Student: A phenylalanine sits amid leucines on a helix of our target, the putative YhgA-like transposase domain-containing protein from Leptospira. What suits such a surface?

Target: MSDMTNPHDRLIRETLQDKEDAISFFKNSLPEKVIELLDLNGLELTQSSFISENLKEEQTDLLFQIPLKSGKKANVYLLFEHKSYLDEAVFSQLLGYISAIYKSQYRTDKRYSVVIPFVFYHGERS

Starting minibinder: MEITPEEANREFQEAAFRYGLQVSDGKITPPEYARKLAEELRDRFGFPDAVAIAKALEAEDEQ

The predicted pose of the binder on its target:
């Protein structure tokens, strides 16, 4: 309970608690090339992510598991970003997070599942 | 400047997915993934900082 101060973040999180709303959100947000390979009807929200243990004061992150049509799984890692502009640091940060998630997957499961980053910008526009 | 934040996010997602499938299929390792994705950030977006991070991750795994 550490992330309730941003009303946009709270609204998005509440919306994404509903499976059908989450499916619709990803259909309208992810690239077509990605969506074509996903079985969105199998979408599941998991608990806050593998990263939170190492980045305790980081913002609340959401991790969704979505089956690929091939039968493997994909993970969508949703990062809430409060800036309204493109920032190189966000992508560098995501690279580190994604790498840590893969290492954790192998440590736990002895295999890898695809990780798809999603940055959600909430900042006020100037 | 040739790319909007929305376009950059989408392009990054596509690259991360493409290389992530290769990780999932066992075709590349996570350090190789990090390097490839960092090179995309450098070459397509003009964002070089990720390359240093990818090199550090690669060195860590070589132990």
């Amino acid at each position: 309970m550490s992330d309730m101060t941003n009303p946009h973040d709270r609204l998005i999180r509440e919306t994404l608690q509903d499976k059908e709303d989450a499916i619709s959100f990803f259909k309208n947000s992810l690239p077509e090339k990605v969506i074509e390979l996903l079985d969105l009807n199998g979408l599941e929200l998991t608990q806050s992510s593998f990263i939170s243990e190492n980045l305790k004061e980081e913002q609340t992150d959401l991790l969704f598991q979505i089956p690929l049509k091939s039968g493997k799984k994909a993970n969508v890692y949703l990062l809430f970003e409060h800036k309204s502009y493109l920032d190189e640091a966000v992508f560098s940060q995501l690279l580190g997070y994604i790498s840590a998630i893969y290492k954790s997957q192998y440590r736990t499961d002895k295999r890898y599942s695809v990780v798809i980053p999603f940055v959600f910008y909430h900042g006020e526009r100037s | 400047m040739e790319i909007t934040p929305e376009e950059a996010n989408r392009e990054f997602q596509e690259a991360a997915f493409r290389y992530g499938l290769q990780v999932s299929d066992g075709k590349i390792t996570p350090p190789e993934y990090a390097r490839k994705l960092a090179e995309e950030l450098r070459d397509r977006f003009g964002f070089p900082d990720a390359v240093a991070i990818a090199k550090a991750l690669e060195a860590e795994d070589e132990q």

Tutor: Every structure and binding effect here is predicted, not measured. Swapped residues are always the binder's; those they touch are the target's.

Student: Phe17 lies against Val34, Leu37, Leu68, Val114 and Ile116, while Ala54 grazes Leu95. What about asparagine in place of Phe17 and valine in place of Ala54?

Tutor: That mutant is predicted to bind far worse, with no reliable pose. Polar asparagine probably cannot cover that greasy patch.

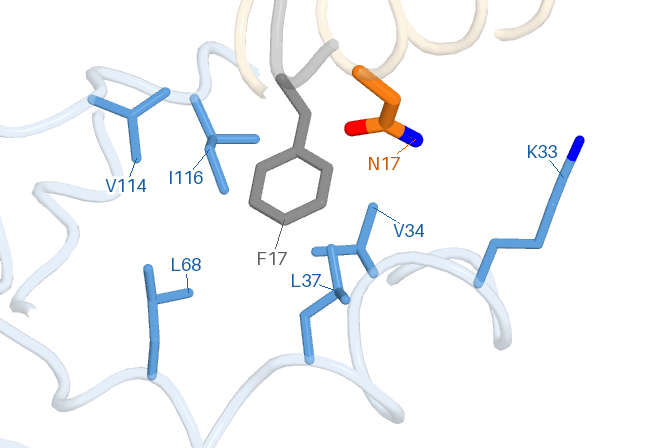
Asparagine (orange) in place of Phe17 (gray), near target Val34, Leu37 and Ile116 (blue). These views use one predicted model apiece and draw its polar contacts as dashes; the text goes by what most predictions agree on, which may be fewer bonds.

Student: Phenylalanine in place of Leu21, leucine of Tyr33 and aspartate of Leu57? Leu21 touches Val114, Tyr33 meets Ile98 and Tyr102, and Leu57 brushes Ser99.

Tutor: Predicted binding hardly changes, so the start remains the working design. Phe21 adds Leu37 and Leu68 while Leu33 loses Ile98, perhaps an even trade.

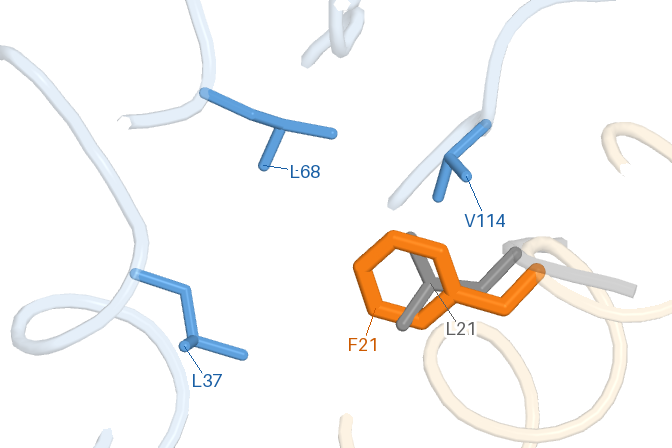
Phenylalanine in place of Leu21, near target Leu37, Leu68 and Val114.

Student: Tryptophan in place of Asn9, valine of Gly20 and arginine of Asp49? Asn9 grazes Phe91 and Val119, Gly20 skims Tyr102 and Val114, and Asp49's backbone hydrogen-bonds to Glu88.

Tutor: These swaps are predicted to weaken binding greatly. No convincing pose emerges; added bulk may crowd the interface.

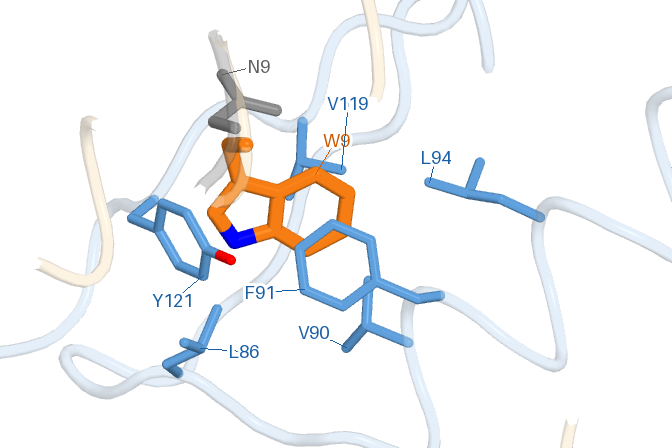
Tryptophan in place of Asn9, overlaid on the earlier pose, near target Phe91 and Val119.

Student: Tyrosine in place of Phe12, tryptophan of Glu14 and arginine of Phe17? Phe12 touches Phe91, Leu94 and Pro117, Glu14 meets Pro31, and Phe17 covers its patch.

Tutor: A much weaker binder is expected, without a trustworthy pose. Burying a hydroxyl and a charge is probably costly.

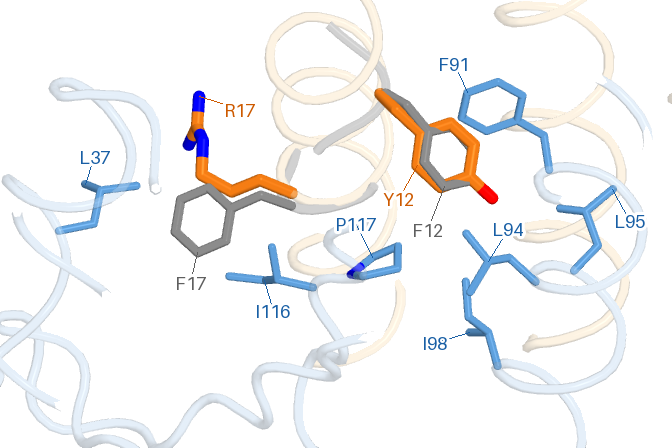
Tyrosine in place of Phe12 and arginine of Phe17, near target Phe91 and Ile116.

Student: Asparagine in place of Gln13, threonine of Ser24 and glutamine of Ala38? Gln13 and Ser24 hydrogen-bond to the backbones of Pro117 and Tyr112 respectively; Ala38 grazes Leu95.

Tutor: It is predicted to bind far worse. Its placement is uncertain, so contacts cannot explain why.

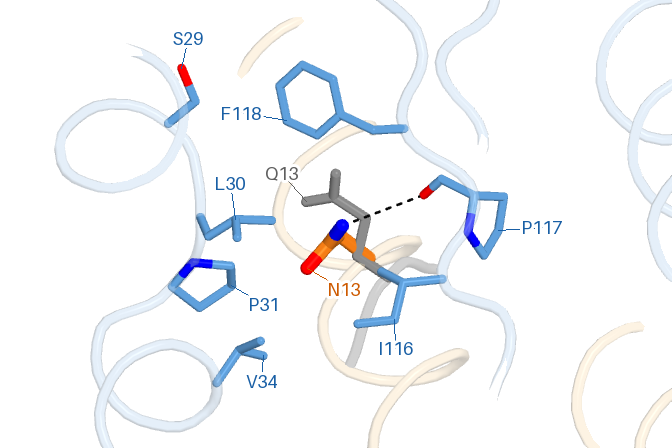
Asparagine in place of Gln13, near target Pro31 and Pro117.

Student: Serine in place of Asn9, alanine of Gln13 and glutamine of Asp49? The originals meet Val119, Pro117 and Glu88 respectively.

Tutor: This is predicted to bind better and becomes the working design. Ser9 touches Phe118 and hydrogen-bonds to Val119's backbone, although Ala13 gives up the Pro117 bond. Gln49 removes a negative charge beside Glu88. The new bond and reduced repulsion may both help.

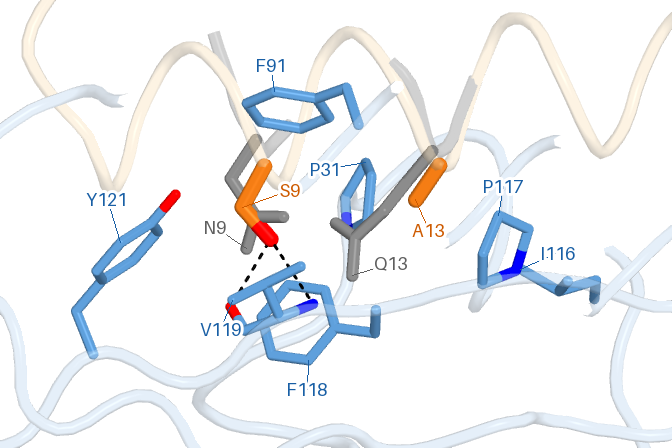
Alanine in place of Gln13 and serine of Asn9, near target Pro117, Phe118 and Val119.

Student: Asparagine back in place of Ser9, glutamine of Ala13, and lysine of Tyr33? Currently these touch Val119, Pro31, and Ile98 with Tyr102, respectively.

Tutor: That is predicted to weaken binding. Gln13 regains its bond and binder Lys33 bonds to Tyr102 and Val115, but losing the Val119 bond may outweigh them.

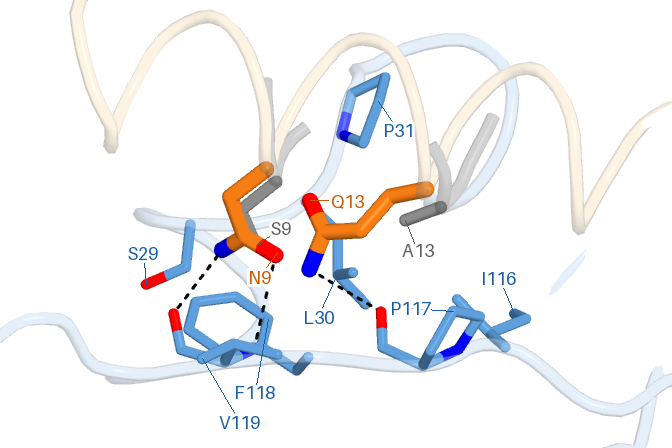
Glutamine in place of Ala13 and asparagine of Ser9, near target Pro117 and Val119.

Student: Leucine in place of Ser9, which bonds to Val119, and asparagine of Gly20, which skims Tyr102 and Val114?

Tutor: Predicted binding is far worse, with no dependable pose. Both spots may be cramped, but they have only been enlarged together, so either could be responsible.

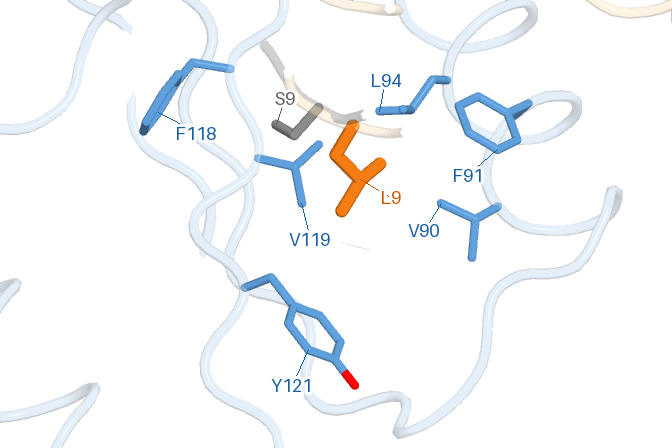
Leucine in place of Ser9, near target Phe91 and Val119.

Student: Alanine in place of Ser24, glutamine of Asp25 and valine of Ile53? Ser24 bonds to Tyr112, Asp25 salt-bridges Lys72, and Ile53 brushes Ser92 and Leu95.

Tutor: It is expected to bind about equally and is not kept. Both polar links vanish while Val53 settles against Leu95, suggesting they are dispensable or compensated.

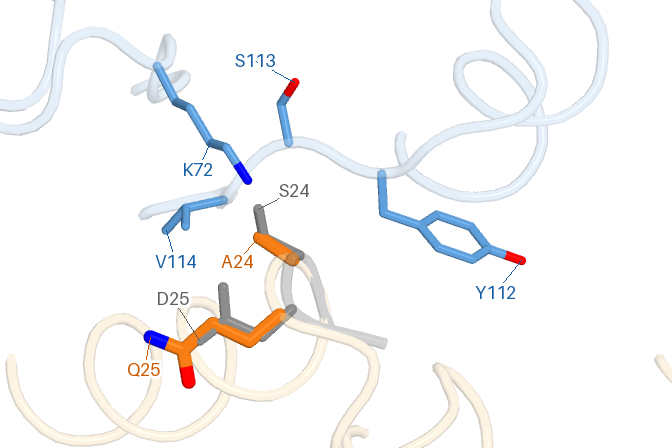
Alanine in place of Ser24 and glutamine of Asp25, near target Lys72 and Tyr112.

Student: Proline in place of Glu14, now against target Lys33, and leucine of Phe47, which covers Leu86, Glu88 and Phe91?

Tutor: The pair is predicted to weaken binding sharply. Leu47 keeps those partners, but binder Phe12 and Phe17 lose contacts. Proline probably distorts their helix.

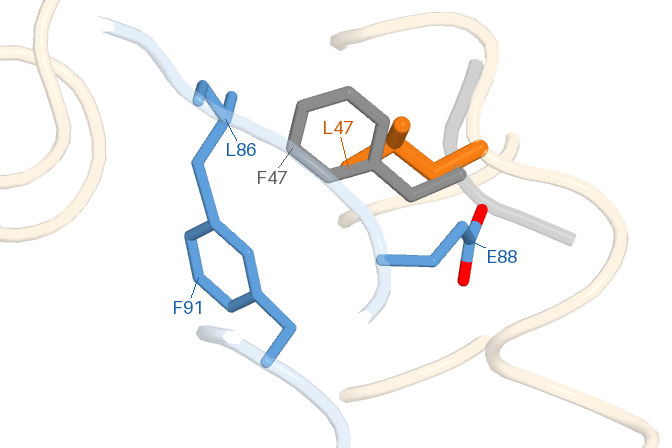
Leucine in place of Phe47, near target Leu86, Glu88 and Phe91.

Student: Methionine in place of Arg10, isoleucine of Ala16 and histidine of Gln49? They rest on Pro31, Pro117 and Glu88 respectively.

Tutor: This is expected to be a far weaker binder. All three gain contacts, yet binder Ser9 loses Val119. Bulkier Ile16 may lever the helix away.

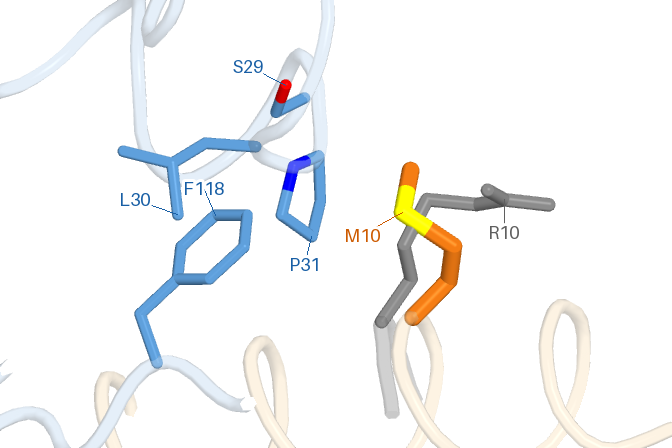
Methionine in place of Arg10, near target Ser29, Leu30 and Pro31.

Student: Glutamine in place of Arg10, on Pro31, and serine of Asp61, which salt-bridges Lys103?

Tutor: Predicted binding is similar, so the working design stays. Gln10's new bond to Ser29's backbone may offset the lost bridge.

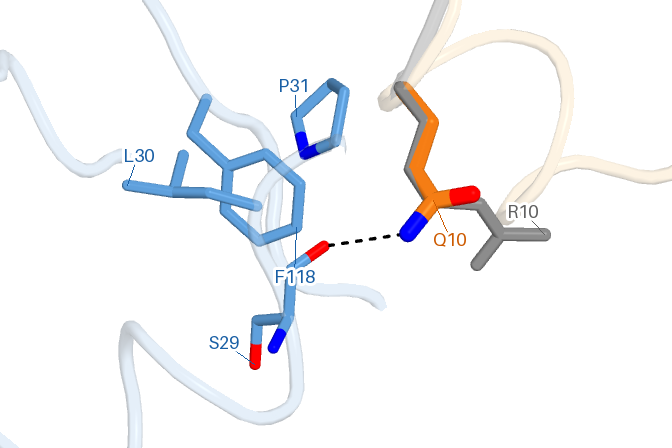
Glutamine in place of Arg10, near target Ser29 and Pro31.

Student: Lysine in place of Leu21, and methionine of both Tyr33 and Phe45? Leu21 touches Val114, Tyr33 meets Ile98 and Tyr102, and Phe45 has no lasting partner.

Tutor: No real change is predicted, and nothing carries forward. Lys21 makes only glancing contact, while Met33 keeps both partners, so the ring seems unnecessary.

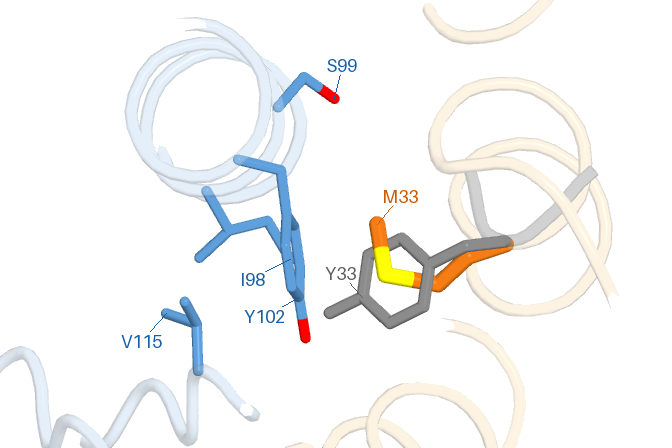
Methionine in place of Tyr33, near target Ile98 and Tyr102.

Student: Proline in place of Asp25, glycine of Pro30 and methionine of Leu57? Asp25 pairs with Lys72, Pro30 lies against Tyr102 and Tyr112, and Leu57 touches Leu95.

Tutor: The mutant is predicted to bind worse. Met57 shifts to Gly96, the salt bridge goes, and Gly30 only skims the tyrosines. Losing proline's ring there plausibly contributes.

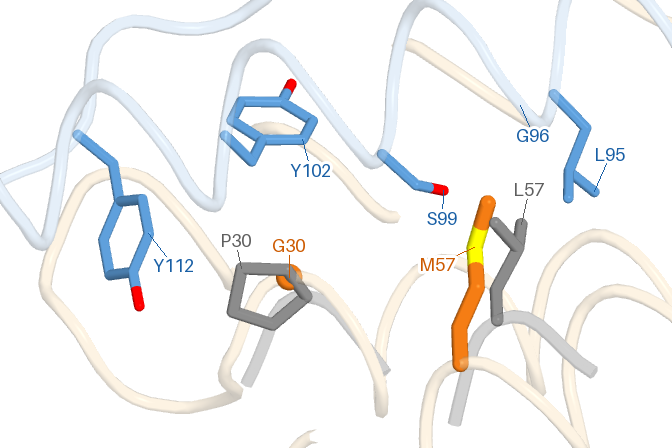
Methionine in place of Leu57 and glycine of Pro30, near target Gly96, Tyr102 and Tyr112.

Student: Isoleucine in place of Ala34, on Leu95, and threonine of Ile53, which brushes Ser92 and Leu95?

Tutor: Together they are predicted to strengthen binding, and both are kept. Ile34 extends to Ile98 and Ser99, and Thr53 rests on Leu95, probably covering that target helix more fully.

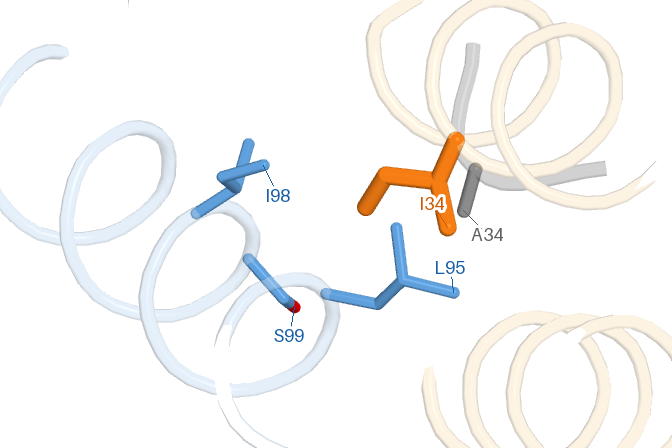
Isoleucine in place of Ala34, near target Leu95, Ile98 and Ser99.

Student: Aspartate in place of Ser24, alanine of Tyr33 and methionine of Phe47? Ser24 now grazes Lys72 and Tyr112; Tyr33 touches Ile98 and Tyr102 and bonds to Val115; Phe47 covers Leu86, Glu88 and Phe91.

Tutor: A stronger binder is expected, and these swaps carry forward. Asp24 salt-bridges Lys72, Met47 keeps the same partners, and Ala33 loses contact while binder Phe12 gains Leu95 and Ile98. Charge pairing and repacking may share the credit.

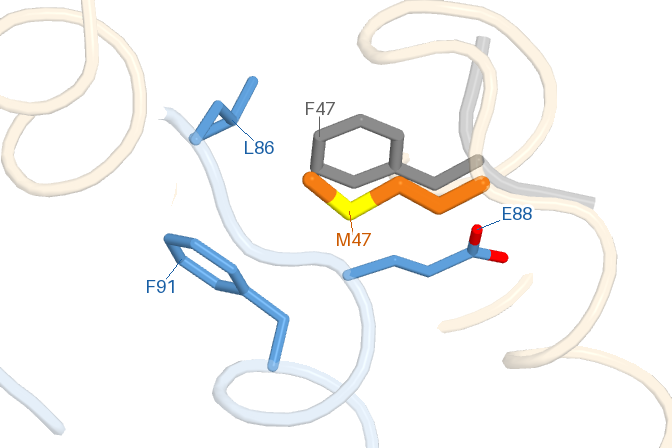
Methionine in place of Phe47, near target Leu86, Glu88 and Phe91.

Student: Which design is best overall?

Tutor: That last mutant, predicted to bind far better than the start, with a confidently modelled interface: MEITPEEASREFAEAAFRYGLQVDDGKITPPEAIRKLAEELRDRFGMPQAVATAKALEAEDEQ

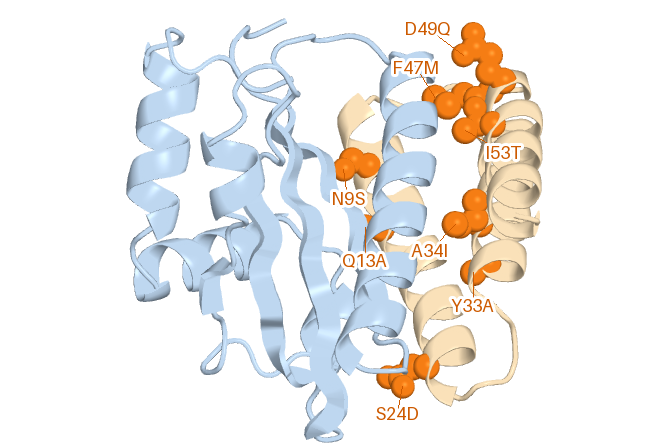
The final complex, target pale blue and binder pale orange, with changed side chains as orange spheres.

Student: What does this target want?

Tutor: The predictions favor hydrophobic anchors on the binder: Phe12 against Phe91 and Pro117, Phe17 against Val34, Leu37 and Ile116, Pro30 against Tyr102 and Tyr112, and Ile34 against Leu95. Around these, they favor small Ser9 bonding to Val119's backbone, acidic residues facing Lys72, and neutral Gln49 beside Glu88. Binder position 33 needs no ring.

They disfavor polar replacements for the phenylalanine anchors, bulk at binder positions 9, 16 and 20, and proline midway along the first helix. Because every mutant combines swaps, each individual preference remains an inference.